Nanobody variants against a Roseovarius DUF1488 protein

The surface this nanobody covers on its target, a DUF1488 domain-containing protein from Roseovarius, combines a helical face of alanine, leucine and charged side chains with neighbouring strands and loops. All structures and binding effects described here come from computation, not from experiment.

Target sequence: MIIRQFRFDDLRFSSDAEEHRAIAILTTDISTLCLMTSAKLQSDVPPASLAEALAEDALRQIRRMPEYRRQADAVQVAEDAPKEFQRAS

Starting nanobody: QLQLVESGGGLVQAGGSMRLSCAASGSISNYLMGWHRQAPGKQRELVAAILGGLEIYDDSVKGRFTISRDNTKNTVYLQMNSLKVEDTAVYYCARRNFGSYGGDSYWGQGTQVTVSS

This is the structural model for those sequences.
């Protein structure tokens, strides 16, 4: 799997869970993936730190899939991917 | 095990430019690589991160700093332009531990950046 684009949509904060959630939308060479990502961070975390944590959560979920869990390099992000990392349109 | 060595820090006048380098002892190709900084009395904060062609920037550096990498040299760069006194900190290179459950991130020893007015 090669990830061509990586965007977040519907970013929310749940005060009860003290967690941020977003839909990660990944355009790949095979298909488009939509994943619910989360990060347990305070509500006022800087946006860049939040994006880093949500990206880590998205990739962690993909690499734990049965198809990929034995091959860490089976999931790659394209070197020429567009710089649309932090938000969807 | 993995070692990250930062270089390129020093003293620079406000408005100036500086380029930091982070040499890794192993592959960085499929890892989220980042620059973090820690000013005296403050917590370490993300400055910029890179994953493939995807880039994350803290709002305070957006438009002034550029993260890049050279996978053939296992090296990450931070180009810092229009430097401000507020950018004064120790800058750390990191390889984030994603895709491995329970593993730790790797951190360099840091390089001091001092911006004088």
């Amino acid at each position: 799997m090669i990830i061509r684009q990586f965007r977040f949509d519907d970013l929310r904060f749940s005060s009860d869970a003290e967690e941020h959630r977003a839909i990660a939308i990944l355009t790949t060479d095979i298909s488009t993936l939509c994943l619910m990502t989360s990060a347990k961070l305070q509500s006022d975390v800087p946006p860049a730190s939040l994006a880093e944590a949500l990206a880590e959560d998205a990739l962690r979920q993909i690499r734990r899939m049965p198809e990929y869990r034995r091959q860490a390099d089976a999931v790659q992000v394209a070197e020429d991917a567009p710089k649309e990392f932090q938000r969807a349109s | 095990q993995l070692q990250l060595v930062e270089s390129g820090g020093g003293l620079v006048q406000a408005g100036g430019s500086m380029r930091l380098s982070c040499a890794a002892s192993g592959s960085i190709s499929n890892y989220l690589m980042g620059w973090h900084r820690q000013a005296p009395g403050k917590q370490r904060e993300l400055v910029a991160a890179i994953l493939g062609g995807l880039e994350i920037y803290d709002d305070s550096v957006k438009g002034r700093f550029t993260i890049s990498r050279d996978n053939t040299k296992n090296t990450v760069y931070l180009q810092m332009n229009s430097l401000k006194v507020e950018d004064t900190a120790v800058y750390y290179c990191a390889r984030r531990n994603f895709g491995s459950y329970g593993g730790d991130s790797y951190w360099g020893q840091g390089t001091q950046v001092t911006v004088s007015s």

Residues are numbered sequentially along each chain, without an antibody scheme. Every mutation is in the binder, and each design is compared with the template, the best design so far.

1. What follows from p.Arg96Asn and p.Tyr101Glu in CDR3, where Arg96 forms salt bridges with target Glu52 and Glu56, and Tyr101 grazes target Arg64? Predicted binding is weaker. No reliable pose emerges; lost charge pairing is a plausible cause, though neither mutation is isolated.

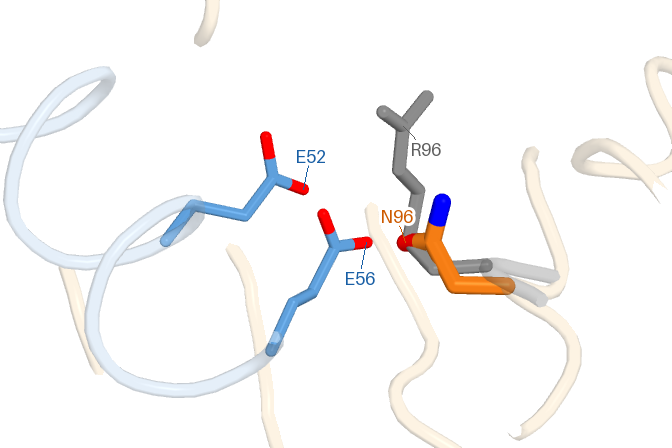
Here p.Arg96Asn is laid onto the template's pose, with the old side chain gray, the new one orange, and target Glu52 and Glu56 blue. Each close-up shows one of several predicted models, with close polar atoms joined by dashes; a bond that most other predictions lack is treated as absent in the text.

2. Leu54 in CDR2 rests against target Phe6, Val77, Ala81 and Phe85, so what does p.Leu54Glu do? It is predicted to impair binding. The new contacts are uncertain, but this nonpolar patch probably offers a carboxylate little in return for shedding water.

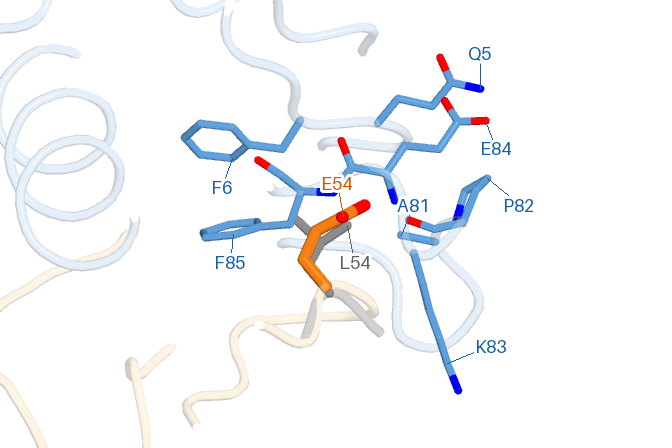
The p.Leu54Glu mutation is overlaid on the template near target Phe6, Ala81 and Phe85.

3. How do p.Leu32Asn, p.Asp58Ala and p.Arg96Asn fare, when Leu32 in CDR1 meets target Glu52, Asp58 in CDR2 skims target Pro46 and Ala48, and Arg96 pairs with the helix glutamates? They are predicted to weaken binding greatly. The binder cannot be placed with confidence; disturbing both packing and charge around target Glu52 may be responsible.

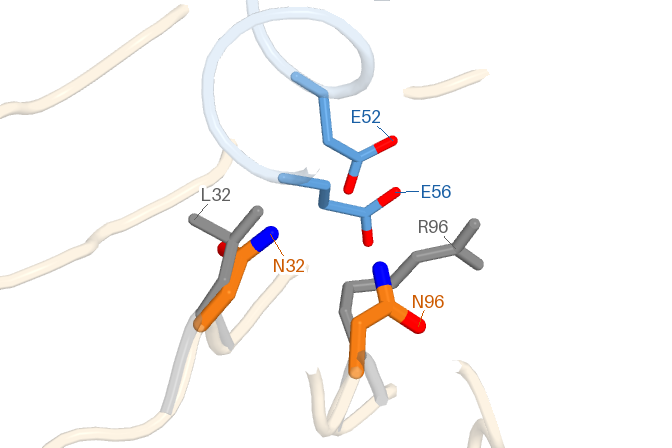
An overlay shows p.Arg96Asn and p.Leu32Asn beside target Glu52 and Glu56.

4. What if p.Arg96Gly alone replaces the side chain that meets target Glu52 and Glu56? Predicted binding is far weaker. There is no dependable pose, but this single mutation suggests that the arginine's contacts matter, and glycine may also loosen the loop.

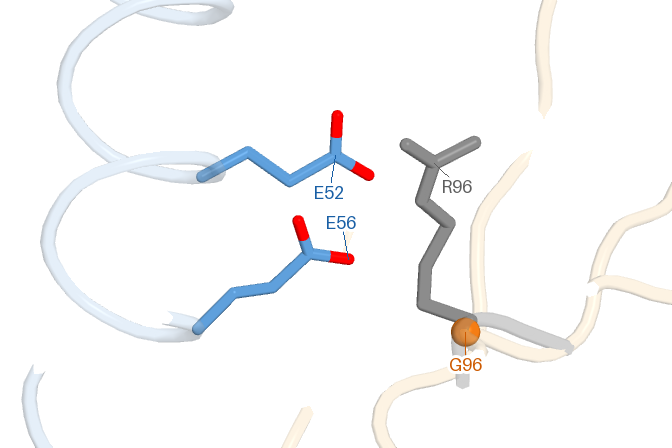
The p.Arg96Gly mutation is superimposed beside target Glu52 and Glu56.

5. Phe98 in CDR3 lies against target Glu56, Leu59 and Arg63; how does p.Phe98Ser compare? It is predicted to strengthen binding greatly, and this design becomes the template. Ser98 hydrogen-bonds to target Glu56 through backbone and side chain and still touches Leu59, although binder Arg96 loses its salt bridge to Glu56. A small hydroxyl group seems to suit this charged spot better than a ring.

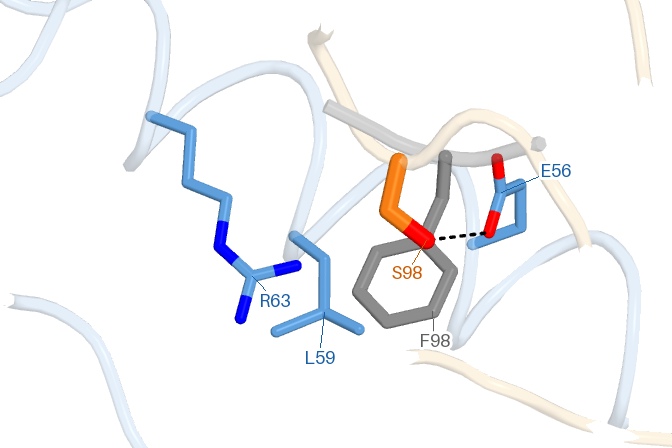
Target Glu56, Leu59 and Arg63 surround p.Phe98Ser.

6. With Arg96 now salt-bridged to target Glu52 and leaning on Glu56, what comes of p.Arg96Lys? Predicted binding is weaker. Lysine still touches target Glu56 but makes no salt bridge, and binder Ser98 loses its hydrogen bonds to Glu56, while binder Leu54 gains contact with target Ala81. Arginine's reach and flat guanidinium group apparently matter beyond their charge.

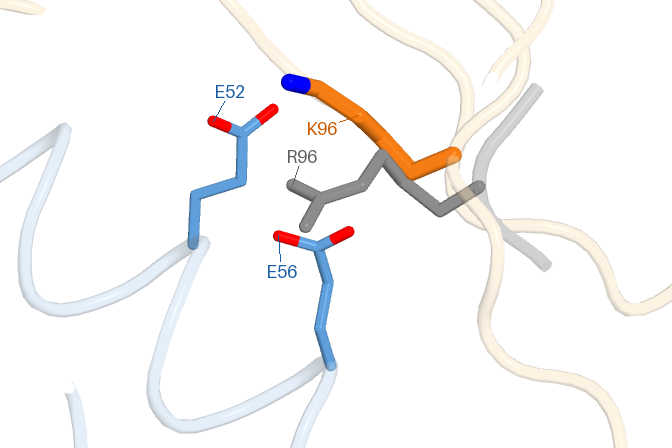
Target Glu52 and Glu56 appear with p.Arg96Lys.

7. What about p.Gly52Trp with p.Tyr101Ala, where Gly52 in CDR2 brushes target Val77, Ala78 and Glu79, and Tyr101 now contacts target Arg69? The pair is predicted to impair binding severely. No trustworthy pose results. Tryptophan may lack room here, though losing the tyrosine could contribute.

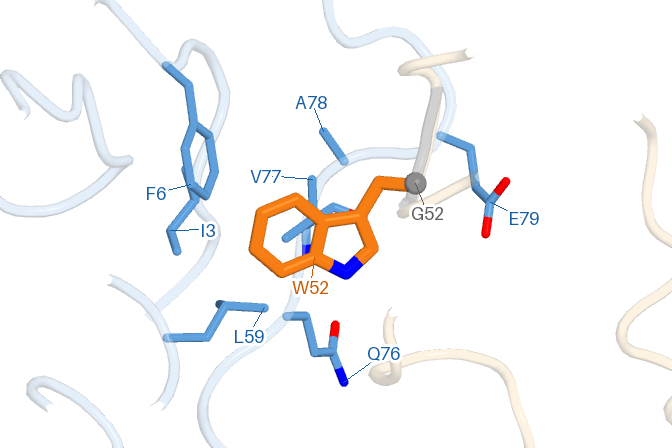
An overlay places p.Gly52Trp near target Val77, Ala78 and Glu79.

8. Asn30 in CDR1 touches target Gln76 and hydrogen-bonds through its backbone to Arg63, while Ile56 in CDR2 contacts target Ala48, Ala51, Glu52 and Phe85. What do p.Asn30Ser and p.Ile56Phe bring? They are predicted to improve binding, and both enter the template. Ser30 keeps the backbone bond and adds a hydrogen bond to target Asp73, Phe56 covers target Ala51, Glu52 and Ala55, and binder Ser98 now touches and hydrogen-bonds to target Arg63. The small alanines may offer the ring a shelf, but either mutation could account for the gain.

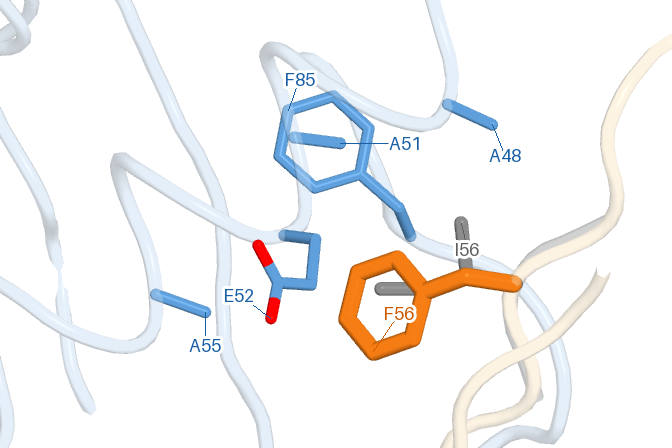
The p.Ile56Phe mutation is drawn with target Ala48, Ala51, Glu52, Ala55 and Phe85.

9. Given Ser30's bonds to target Arg63 and Asp73, and Arg96's salt bridge to target Glu52, what is the effect of p.Ser30Trp with p.Arg96His? Predicted binding is much weaker. The geometry is unresolved; tryptophan may crowd its site, and histidine, short and mostly neutral, probably substitutes poorly for arginine.

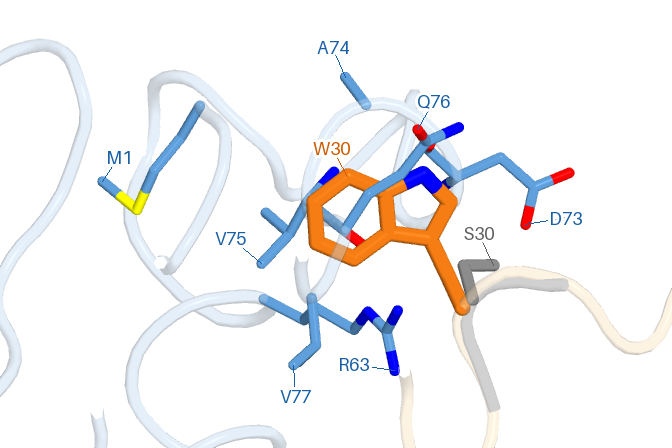
The p.Ser30Trp mutation is superimposed near target Arg63, Asp73 and Gln76.

10. Leu32 sits against target Glu52, and Asn97 in CDR3 just reaches target Glu56, so how do p.Leu32Asn and p.Asn97Arg do? They are predicted to weaken binding sharply. No clear pose is available. Losing leucine's nonpolar packing would also fit design 3, but in neither case is it the only change.

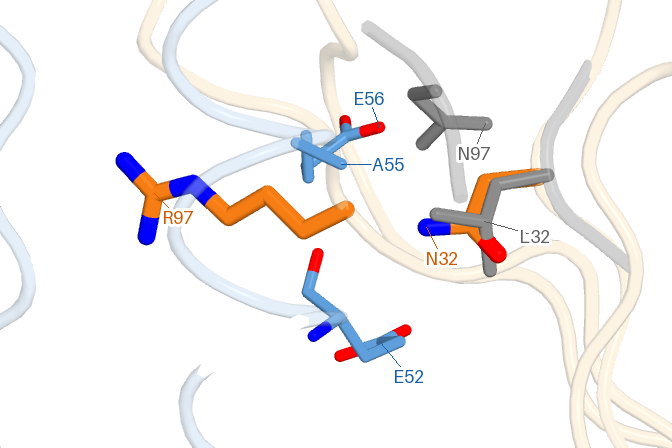
An overlay shows p.Leu32Asn and p.Asn97Arg with target Glu52, Ala55 and Glu56.

11. Gly53 in CDR2 bonds backbone to backbone with target Ala78, Ser98 bonds to target Glu56 and Arg63, and Gly99 grazes target Arg60 and Arg64. What happens with p.Gly53Ile, p.Ser98Tyr and p.Gly99Glu? Predicted binding is far weaker. With no settled pose, the loss of serine's hydrogen bonds is just one candidate explanation, alongside added bulk at either glycine.

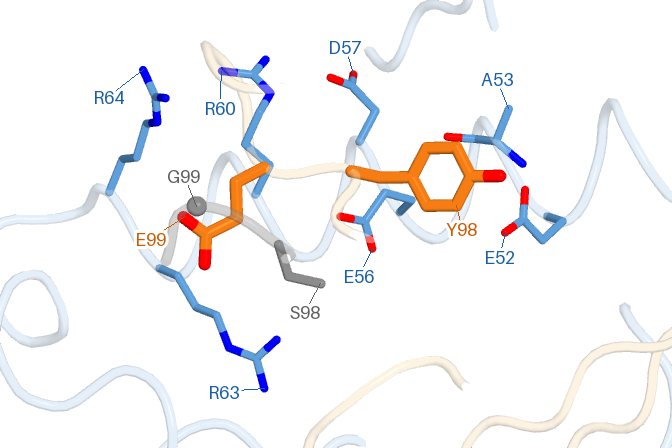
Here p.Ser98Tyr and p.Gly99Glu are overlaid near target Glu56, Arg60, Arg63 and Arg64.

12. What of p.Leu51Ala with p.Ser98Phe, when Leu51 in CDR2 nestles against target Leu59 and Val77, and Ser98 bonds to target Glu56 and Arg63? The combination is predicted to impair binding greatly. Its contacts are uncertain, but alanine may leave a hydrophobic gap, while phenylalanine reverses the change favored in design 5.

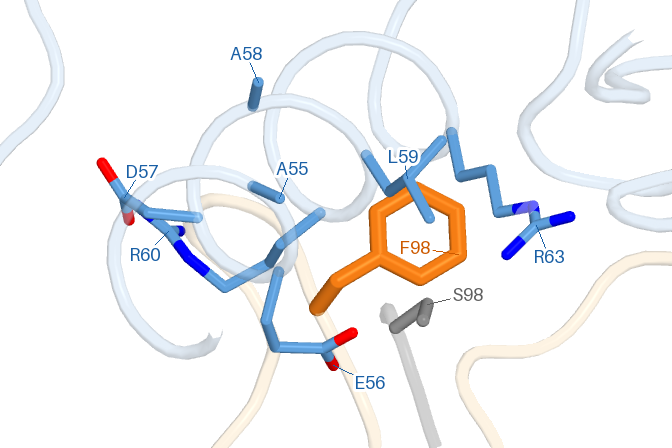
An overlay sets p.Ser98Phe beside target Glu56, Leu59 and Arg63.

13. How does the template respond to p.Arg96Gly and p.Ser98Phe, at positions that together engage target Glu52, Glu56 and Arg63? Predicted binding is much weaker. No convincing pose is found, and designs 4 and 5 suggest that each mutation costs polar contacts with the helix.

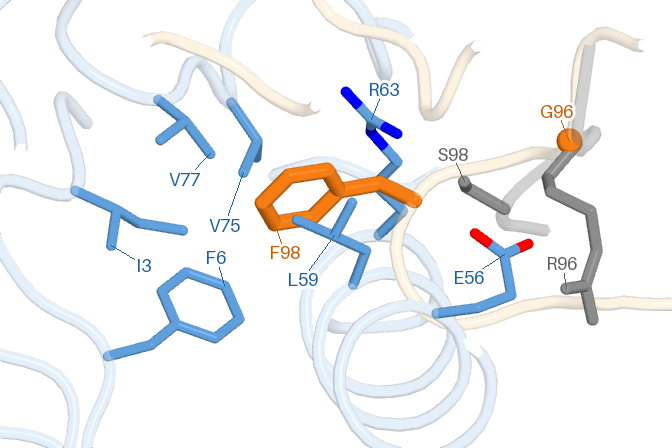
Both p.Ser98Phe and p.Arg96Gly are superimposed near target Glu56, Leu59 and Arg63.

14. Gly52 only lightly touches target Val77, Ala78 and Glu79; what does p.Gly52Asn do by itself? It is predicted to weaken binding greatly. The placement is unreliable, and those light contacts alone do not explain the loss. As with tryptophan, space may be lacking, or the turn may need glycine's backbone freedom.

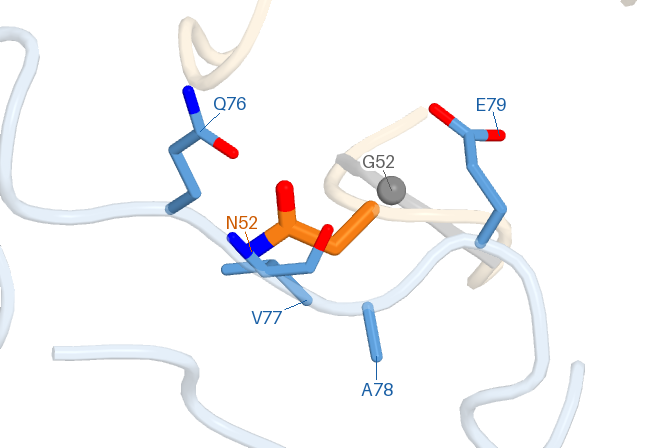
The p.Gly52Asn mutation is overlaid beside target Gln76, Val77, Ala78 and Glu79.

15. Leu32 and Arg96 both meet target Glu52, and Ser98 bonds to target Glu56 and Arg63. Where do p.Leu32Phe, p.Arg96Asn and p.Ser98Phe lead? Predicted binding is far weaker. The pose is in doubt, and the CDR3 mutations could suffice as a cause, so this says little about phenylalanine at position 32.

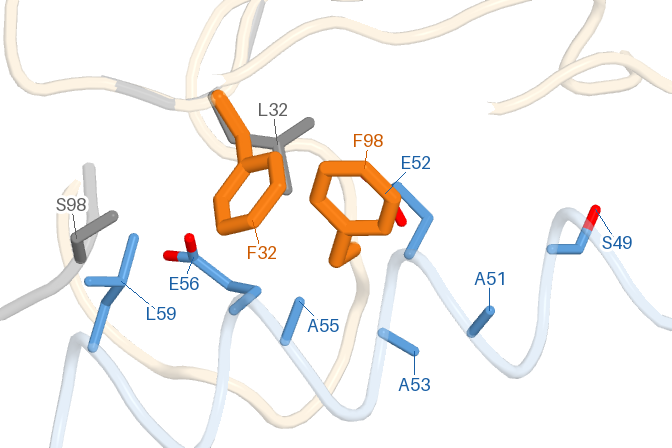
An overlay shows p.Ser98Phe and p.Leu32Phe along target Glu52, Ala55, Glu56 and Leu59.

16. In CDR2, Gly53 bonds to the backbone of target Ala78, Leu54 now contacts target Phe6, Glu84 and Phe85, and Tyr57 skims target Ala48. What results from p.Gly53Trp, p.Leu54Met and p.Tyr57Met? They are predicted to strengthen binding, and all join the template. Trp53 keeps the Ala78 bond, hydrogen-bonds to the backbone of target Arg4, and spreads over Gln5, Ala78, Asp80, Ala81 and Pro82. Met54 touches target Gln5 and Phe6, while Met57 stays peripheral. Elsewhere, binder Ser30 trades its bond to target Asp73 for one to the Val77 backbone, and binder Leu32 reaches target Ala55; binder Glu55 and Ser98 lose hydrogen bonds to target Lys83 and Arg63, respectively. The broad indole contact is a plausible source of the gain, but no design isolates it.

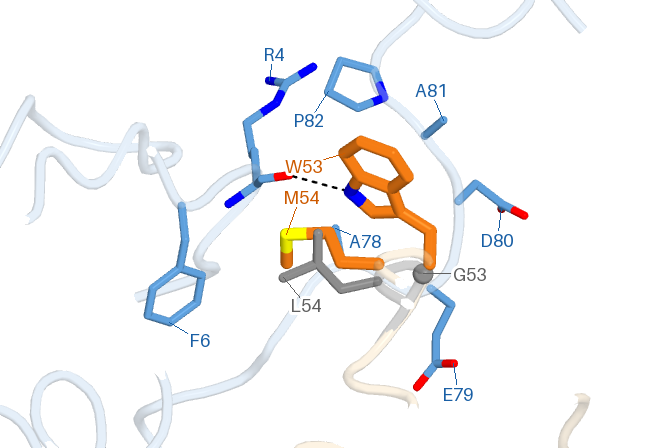
Here p.Gly53Trp and p.Leu54Met appear with target Arg4, Phe6, Ala78 and Pro82.

The best design overall is design 16, with far stronger predicted binding than the start. It carries p.Asn30Ser, p.Gly53Trp, p.Leu54Met, p.Ile56Phe, p.Tyr57Met and p.Phe98Ser.

Final sequence: QLQLVESGGGLVQAGGSMRLSCAASGSISSYLMGWHRQAPGKQRELVAAILGWMEFMDDSVKGRFTISRDNTKNTVYLQMNSLKVEDTAVYYCARRNSGSYGGDSYWGQGTQVTVSS

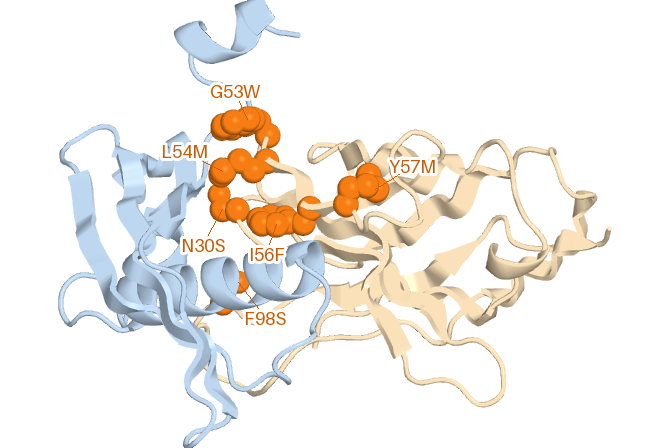
The whole final complex shows the target in pale blue and the binder in pale orange, with side chains that differ from the start as orange spheres.

What, then, does this target want? Along its helix, the predictions favor binder Arg96 pairing with target Glu52 and a small Ser98 hydrogen-bonding to target Glu56, flanked by nonpolar packing from binder Leu32, Leu46, Leu51 and Phe56. Toward the strands and loops, they favor glycine at binder position 52 and a hydrophobic side chain at 54, near target Phe6. Binder Ser30, Trp53 and Phe56 are supported only in combination with other mutations. The predictions argue against replacing Arg96, even with lysine, and against an aromatic ring at 98, a negative charge at 54 or added bulk at 52.